Biochemist: The target is a thioredoxin family protein from Bacteroidota: MKKTVYILMLLFFTGISLKAQSNIAPLADKAALETAVKNNEKAVVICAAEWCEYCKAFLPKVEKIISDHENVKFFRINYDENVGLFQAEGIEATPTVKLYKNGLKTNEMVIIETAPLQEKLRDF

The starting binder is a nanobody: QVQLVESGGGSVQAGGSLRLSCAASGVTFSLHRMGWFRQAPGKQREFVAAIRTSDGSTYYADSVKGRFTITRDNAKNTMYLQMDSLKPEDTAVYYCNAPRWEEGFRIKHYWGQGTQVTVSS

Predicted structure:
Amino acid sequence: MKKTVYILMLLFFTGISLKAQSNIAPLADKAALETAVKNNEKAVVICAAEWCEYCKAFLPKVEKIISDHENVKFFRINYDENVGLFQAEGIEATPTVKLYKNGLKTNEMVIIETAPLQEKLRDF
Amino acid sequence: QVQLVESGGGSVQAGGSLRLSCAASGVTFSLHRMGWFRQAPGKQREFVAAIRTSDGSTYYADSVKGRFTITRDNAKNTMYLQMDSLKPEDTAVYYCNAPRWEEGFRIKHYWGQGTQVTVSS
């Protein structure tokens, strides 16, 4: 019952259901991040902020390449809800992209275009 | 240049309250959030609370949720931290913080001088 109400309220709150739905899944906190990277053999986590203009331009570009990497799960985590996590991880720029394989971080890059990410994913 | 000045620190008994203030001056129009960190002797500086300037959304470390309340007065460029139900483990130097994005992506952190909060049992 609660799950159904949350799903309907989320879709209603965001307006048109599924029309603007992202294939980059949001992570609410550190626990969600840990779960996401443990449960997926290959994961990309984009560390972003709402006010970050480069993030706003970058995220749609990432959306366009997700289908080229079917075995990779894409996530994003927001600075505003996770200030302590960003500090602990030493994140000094946004967007920052982290690659995880088998639950372990293998790469970290500060990028605003998808080409460096796609290069890393080619032999990921 | 942004300058941050804290005030309101002091000594209280456990269970007491304090209110910290942080006044921001200088080039403040581009500050997207303000927040508080704290550092106890011999420990790393840790996040306490933050507030987003655009809509007032608040974020708290788990250790202070339900006890601390962050607010901001946009007209005064002043942020407040109401600290209730204080515990001895809240004893620390409290620092006001404001990140600013430089060159569109790099995060520059501005820090205040710190204000001491001491909670005795």
């Amino acid at each position: 019952m609660k799950k159904t109400v949350y799903i309907l309220m989320l879709l209603f709150f965001t307006g048109i259901s599924l029309k603007a739905q992202s294939n980059i899944a949001p992570l609410a906190d550190k626990a969600a991040l840990e779960t996401a990277v443990k449960n997926n053999e290959k994961a990309v986590v984009i560390c972003a902020a709402e006010w970050c203009e480069y993030c706003k331009a970058f995220l749609p570009k990432v959306e366009k390449i997700i289908s080229d990497h079917e075995n990779v799960k894409f996530f994003r985590i927001n600075y505003d809800e996770n200030v302590g996590l960003f500090q602990a991880e030493g994140i000094e720029a946004t967007p920052t992209v982290k690659l995880y394989k088998n639950g372990l971080k293998t790469n970290e890059m500060v990028i605003i275009e998808t080409a460096p990410l796609q290069e890393k994913l080619r032999d990921f | 240049q942004v300058q941050l000045v804290e005030s309101g620190g002091g000594s209280v008994q456990a269970g007491g309250s304090l209110r910290l203030s942080c006044a921001a001056s200088g080039v403040t129009f581009s500050l997207h959030r303000m927040g508080w960190f704290r550092q106890a002797p011999g420990k790393q500086r840790e996040f306490v609370a933050a507030i987003r300037t655009s809509d007032g959304s608040t974020y708290y470390a788990d250790s202070v949720k339900g006890r601390f309340t962050i607010t901001r007065d946009n007209a005064k460029n002043t942020m407040y931290l109401q600290m209730d139900s204080l515990k001895p483990e809240d004893t620390a130097v409290y620092y006001c913080n404001a990140p600013r994005w430089e060159e569109g992506f790099r995060i520059k952190h501005y820090w205040g001088q710190g204000t001491q909060v001491t909670v005795s049992s």

Both are numbered sequentially. Where is the site?

Structural biologist: Around the target's W51 and C52, extending to Y79 and the E92 to T94 loop. All structures and binding effects here come from prediction, with no laboratory measurement behind them.

Biochemist: The first round mutates the binder with H32->N + P99->A + W101->L + R106->Q. CDR1's H32 touches target W51. In CDR3, P99 grazes target Y79, R106 grazes E92 and A93, and W101 contacts A49, W51 and Y79 while hydrogen-bonding to T94.

Structural biologist: This outperforms the start in silico and becomes the parent sequence, our running best. The pose shifts: N32 and A99 meet target W51, L101 lies against W51, C52 and Y54, and Q106 remains peripheral. Smaller side chains may fit better around W51, but no single mutation can take credit.

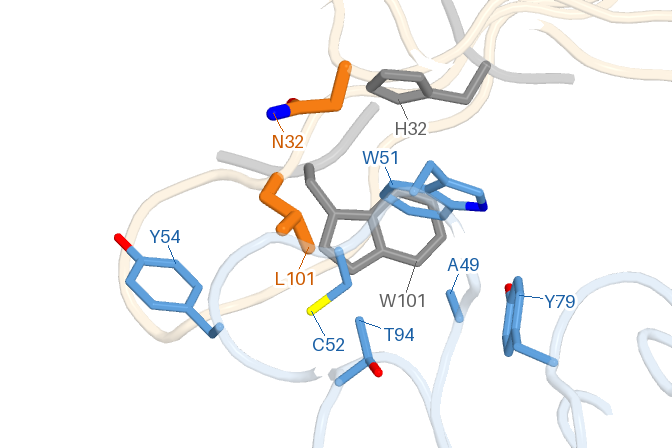
W101->L and H32->N near target W51, C52, Y54 and Y79, with old side chains gray, new ones orange and target residues blue. The close-ups each come from a single predicted structure, whose polar contacts are dashed; only those that persist from model to model count as bonds in the text.

Biochemist: What about I107->K? This CDR3 isoleucine contacts target W51, Y79, E92, A93 and T94, and its backbone hydrogen-bonds to E92's.

Structural biologist: It is predicted to be severely damaging. No reliable pose emerges, probably because lysine brings charge into a largely nonpolar niche.

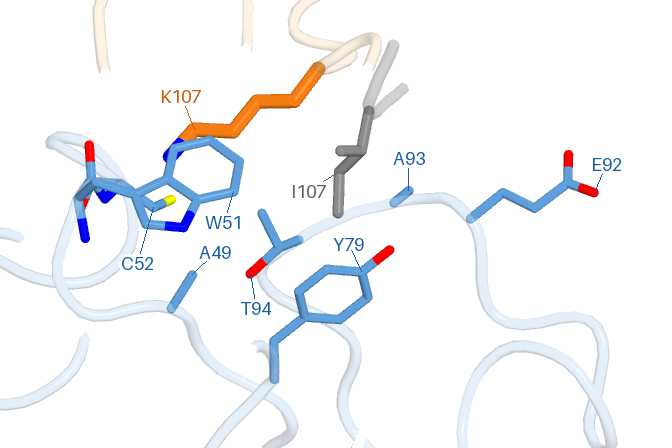
I107->K overlaid on the parent pose, near target W51, Y79 and A93.

Biochemist: And Y59->H + I107->S? CDR2's Y59 rests against target E50, and I107 occupies that niche.

Structural biologist: The pair underperforms in silico, leaving the pose uncertain. Serine may be too small and polar for the niche, though H59 could contribute.

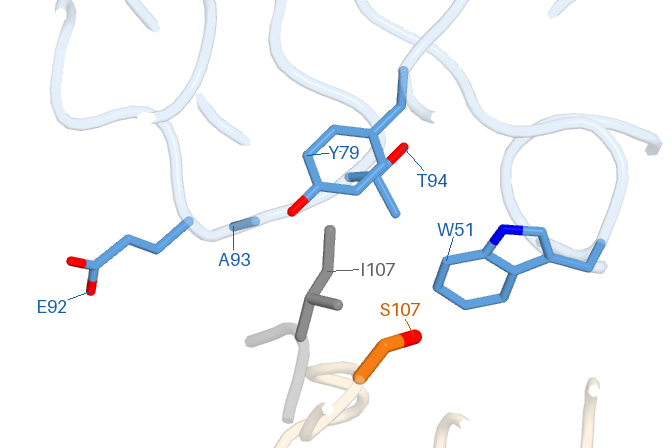
I107->S overlaid on the parent pose, near target W51, Y79 and A93.

Biochemist: Next is F105->R, in CDR3. The ring contacts target Y54, V110 and I112, and the backbone pairs with T94's.

Structural biologist: It underperforms badly in silico. The binder cannot be placed confidently, suggesting that this hydrophobic patch suits a ring better than a charge.

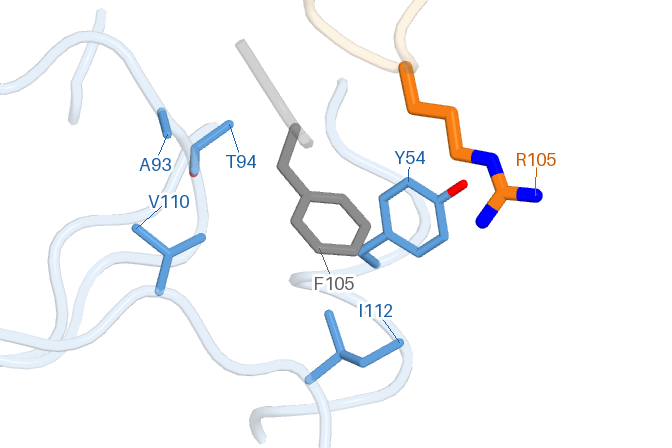
F105->R overlaid on the parent pose, near target Y54, V110 and I112.

Biochemist: How about N32->W + R52->Y + L101->Y + I107->W? All four touch target W51, and CDR2's R52 also hydrogen-bonds to the E50 backbone.

Structural biologist: Together they are predicted to be highly damaging, with no dependable pose. So many rings may crowd W51, but the effects are inseparable.

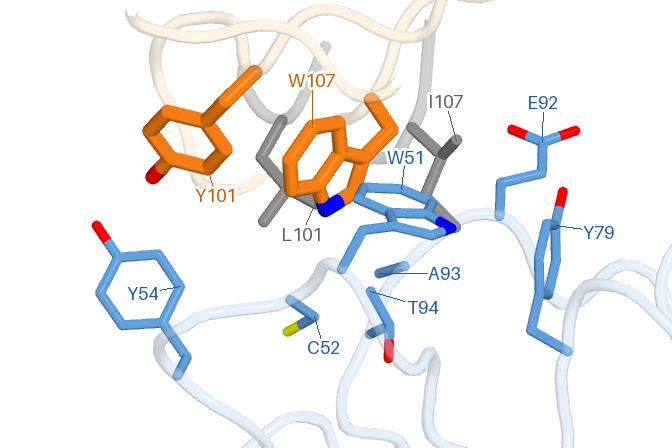
I107->W and L101->Y overlaid on the parent pose, near target W51, Y54 and Y79.

Biochemist: Then R33->I + S54->R + Y59->T + G104->D. CDR1's R33 touches target W51 and salt-bridges D80. CDR2's S54 hydrogen-bonds to target E53, Y59 meets E50, and CDR3's G104 skims A93 and V110.

Structural biologist: This underperforms by a wide margin in silico. The pose is unresolved, and losing the salt bridge is one plausible cause among several.

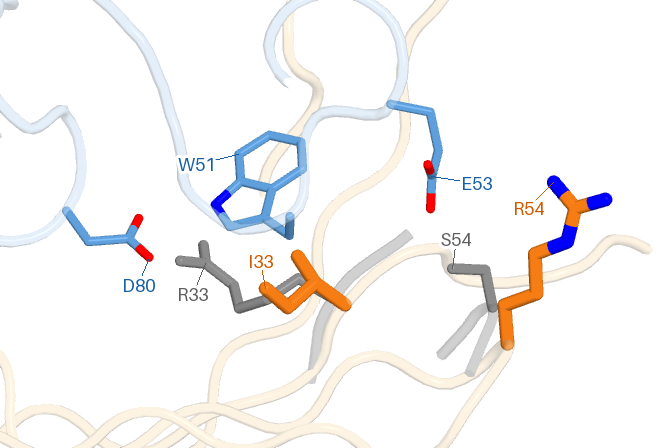
R33->I and S54->R overlaid on the parent pose, near target W51, E53 and D80.

Biochemist: What of N32->W + Q106->L? N32 sits against target W51, while Q106 brushes E92 and A93.

Structural biologist: The prediction is heavy damage, without a trustworthy pose. Tryptophan may be too bulky beside W51, although it never appears alone.

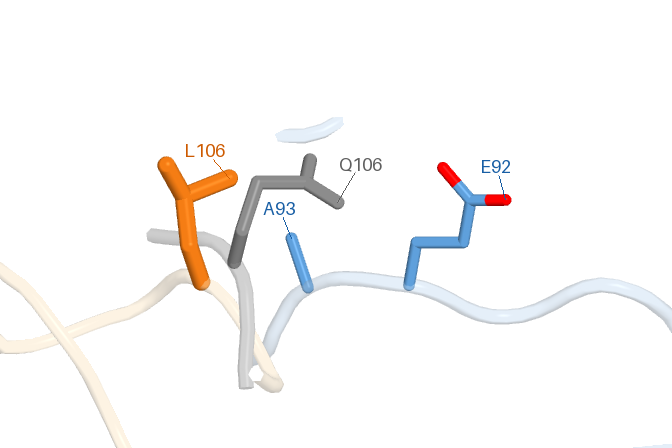
Q106->L near target E92 and A93.

Biochemist: And N32->D + R33->Y? Both positions touch target W51, and R33 pairs with D80.

Structural biologist: They underperform sharply in silico, with no settled pose. Adding negative charge while removing positive charge probably suits the acidic E50 and D80 poorly.

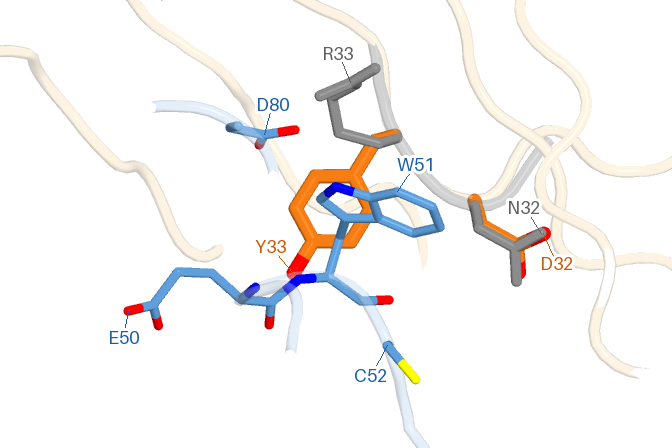
R33->Y and N32->D overlaid on the parent pose, near target E50, W51 and D80.

Biochemist: Now H109->L, in CDR3. The histidine leans on target Y79 and hydrogen-bonds to it.

Structural biologist: That is predicted to be advantageous and joins the parent sequence. Leucine keeps the Y79 contact without the hydrogen bond, while binder Y59 gains contact and a hydrogen bond with target D80. Nonpolar fit may matter more here than the lost bond.

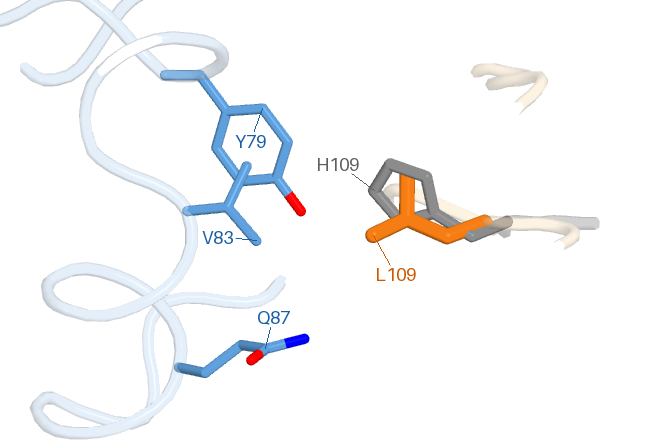
H109->L near target Y79, V83 and Q87.

Biochemist: What about S57->G + E102->R, in CDR2 and CDR3? Neither position touches the target consistently.

Structural biologist: The pair outperforms the parent sequence in silico and is carried forward. Neither new residue makes steady contact. Binder R52 loses its hydrogen bond to target E50's backbone, and also its proximity to the like-charged K56. The contacts offer no clear explanation.

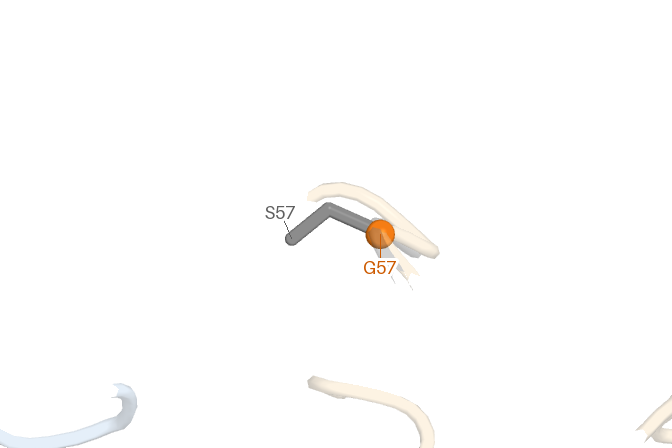
S57->G, with no target residue close enough to draw.

Biochemist: And S54->H + Q106->W? S54 now only grazes target E53, and Q106 skims E92 and A93.

Structural biologist: These are predicted to be strongly damaging. H54 brushes target W51 and W106 contacts A93. Binder R33 leaves W51 and gains V83, framework F47 leaves D80 and E81, and R52 gains a salt bridge to D80. Bulk at the rim may displace better contacts.

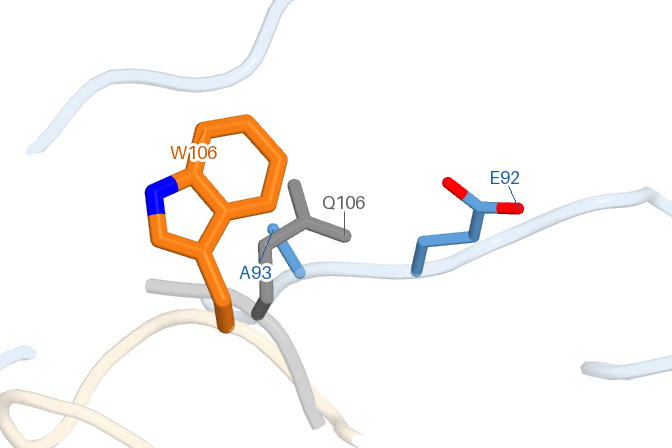
Q106->W near target E92 and A93.

Biochemist: Next, Y59->F + G104->L + F105->Y + L109->I. Y59 touches target E50 and hydrogen-bonds to D80, G104 grazes A93, F105 covers the Y54 patch, and L109 meets Y79.

Structural biologist: The combination greatly underperforms in silico. Y105 and I109 preserve their contacts, and L104 skims target A93 and V110. F59 loses D80, while binder R52 trades its E50 salt bridge for a backbone hydrogen bond and nears K56 again. Those polar changes may be responsible.

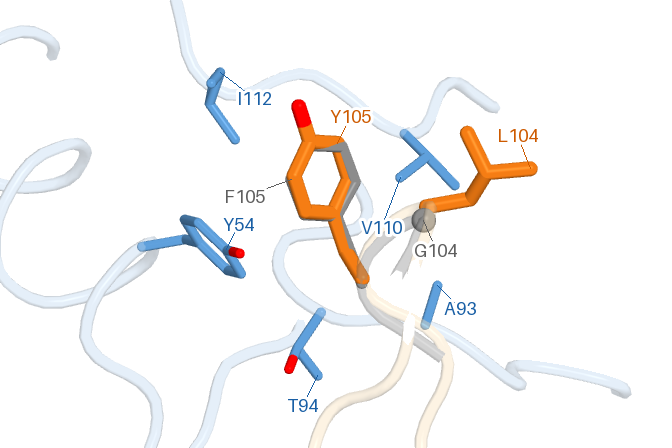
F105->Y and G104->L near target Y54, A93, V110 and I112.

Biochemist: What does L109->F do? The leucine rests on target Y79.

Structural biologist: It is predicted to be damaging, even though F109 reaches target V83 as well as Y79, and binder L101 gains T94. The contacts don't explain this, but the ring may fit less comfortably.

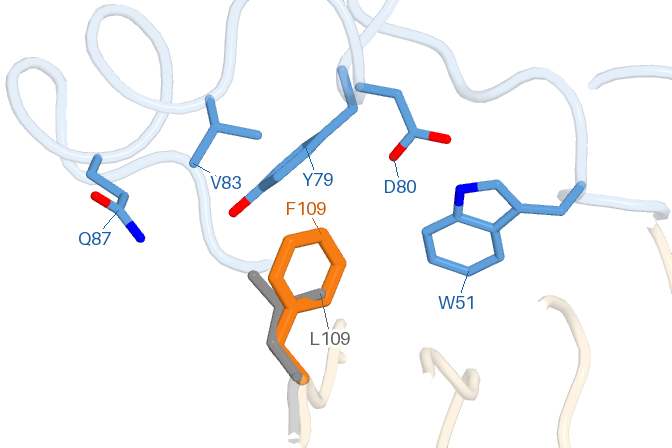
L109->F near target Y79, V83 and Q87.

Biochemist: And F105->Y alone, where phenylalanine contacts target Y54, V110 and I112?

Structural biologist: It is predicted to be tolerated, about level with the parent sequence, which keeps F105. Those contacts and the backbone bond to T94 persist, so the ring appears sufficient. The earlier combination probably suffered from its other mutations.

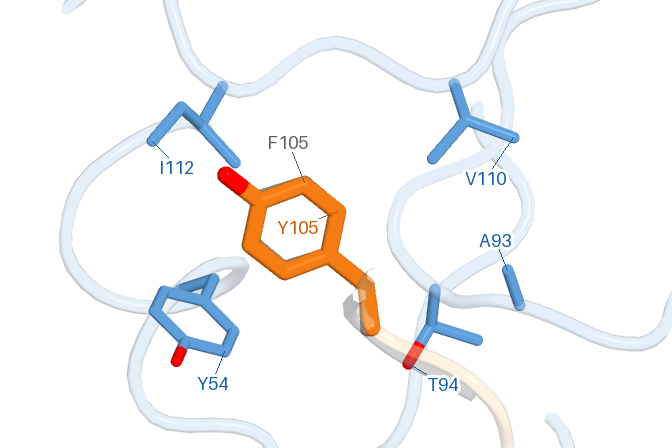
F105->Y near target Y54, T94, V110 and I112.

Biochemist: How about L101->V? Leucine spans target W51, C52 and Y54.

Structural biologist: Valine underperforms in silico. It retains only W51, apparently too short to reach the others, and binder R52 again approaches target K56.

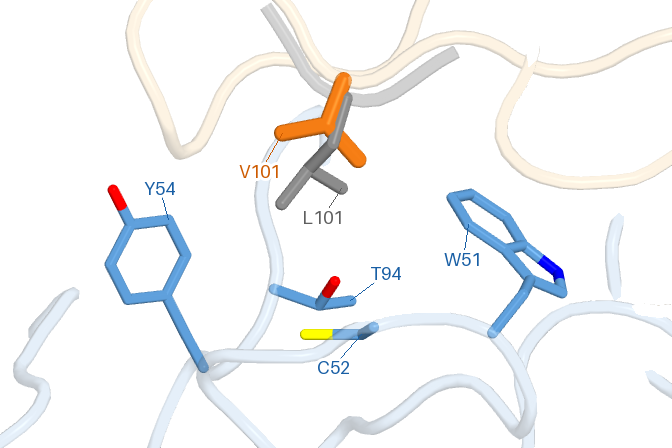
L101->V near target W51, C52 and Y54.

Biochemist: Then R100->M, where the CDR3 arginine just brushes target W51.

Structural biologist: The predicted damage is large, and no convincing pose remains. So slight a contact cannot explain it; perhaps arginine supports the loop's shape or complements the site's acidity.

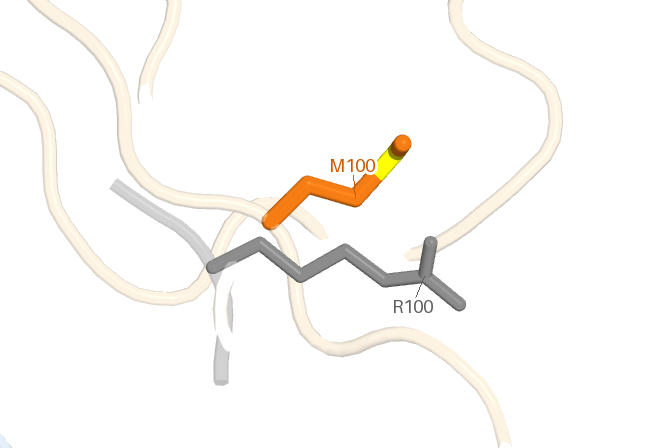
R100->M overlaid on the parent pose, with no target residue close enough to draw.

Biochemist: What about F105->T + I107->R? F105 covers the target's Y54 patch, and I107 sits between W51, Y79 and A93.

Structural biologist: This falls far short of the parent sequence in silico, with no reliable pose. Both hydrophobic anchors turn polar, which likely undermines their packing.

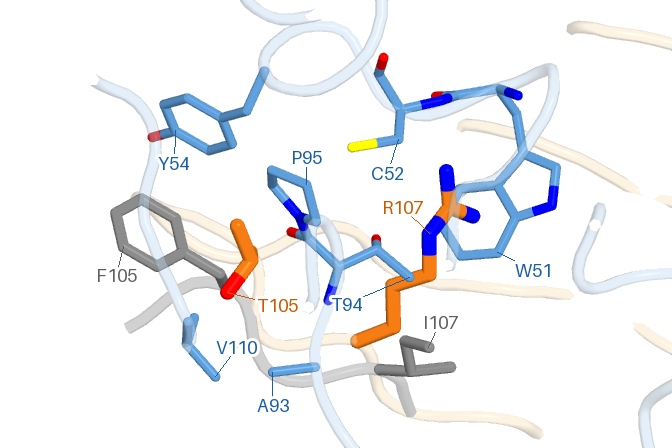
I107->R and F105->T overlaid on the parent pose, near target W51, Y54, A93 and V110.

Biochemist: And R33->Y alone? The arginine lies against target W51 and salt-bridges D80.

Structural biologist: It is predicted to be very damaging, and the pose becomes uncertain. Tyrosine could offer packing but no positive charge, which points to the D80 pairing as important.

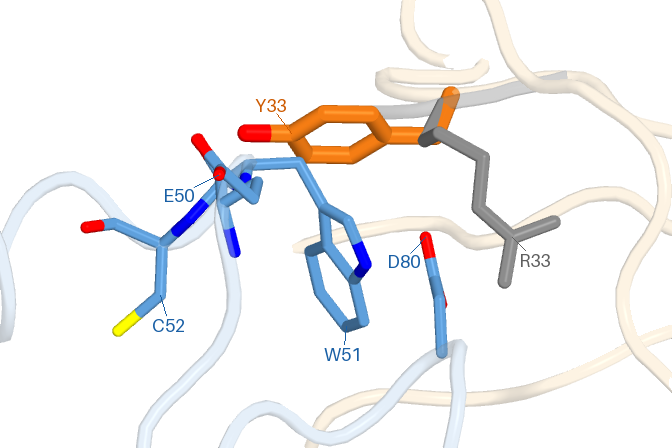
R33->Y overlaid on the parent pose, near target E50, W51 and D80.

Biochemist: Which design comes out best?

Structural biologist: The one carrying H32->N + S57->G + P99->A + W101->L + E102->R + R106->Q + H109->L. It far outperforms the start in silico, with moderate confidence in the predicted interface: QVQLVESGGGSVQAGGSLRLSCAASGVTFSLNRMGWFRQAPGKQREFVAAIRTSDGGTYYADSVKGRFTITRDNAKNTMYLQMDSLKPEDTAVYYCNAARLREGFQIKLYWGQGTQVTVSS

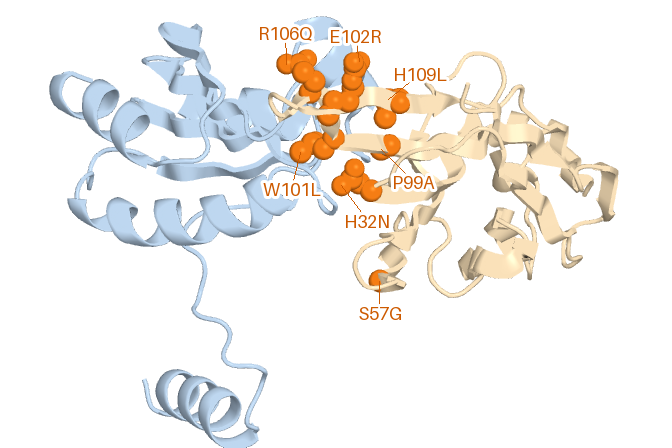
The whole final complex, target pale blue and binder pale orange, with side chains differing from the start as orange spheres.

Biochemist: So what does this target want from a binder?

Structural biologist: The predictions favor a hydrophobic CDR3. That means isoleucine at 107 between target W51 and Y79, and phenylalanine or tyrosine at 105 over Y54, V110 and I112, with their backbones bonding to E92 and T94 respectively. Leucine is preferred at 101, reaching W51, C52 and Y54, and at 109, against Y79.

Around that core, they favor charged and polar partners for the target's acids: binder R33 for D80, R52 for E50, and Y59 hydrogen-bonding to D80. Only R33 is mutated alone, so its case is strongest. Binder R100 is also worth keeping despite its slight contact.

They disfavor positive charge at 105 or 107, a shorter side chain at 101, phenylalanine at 109 and, on evidence from combinations only, tryptophan at 32 or 106.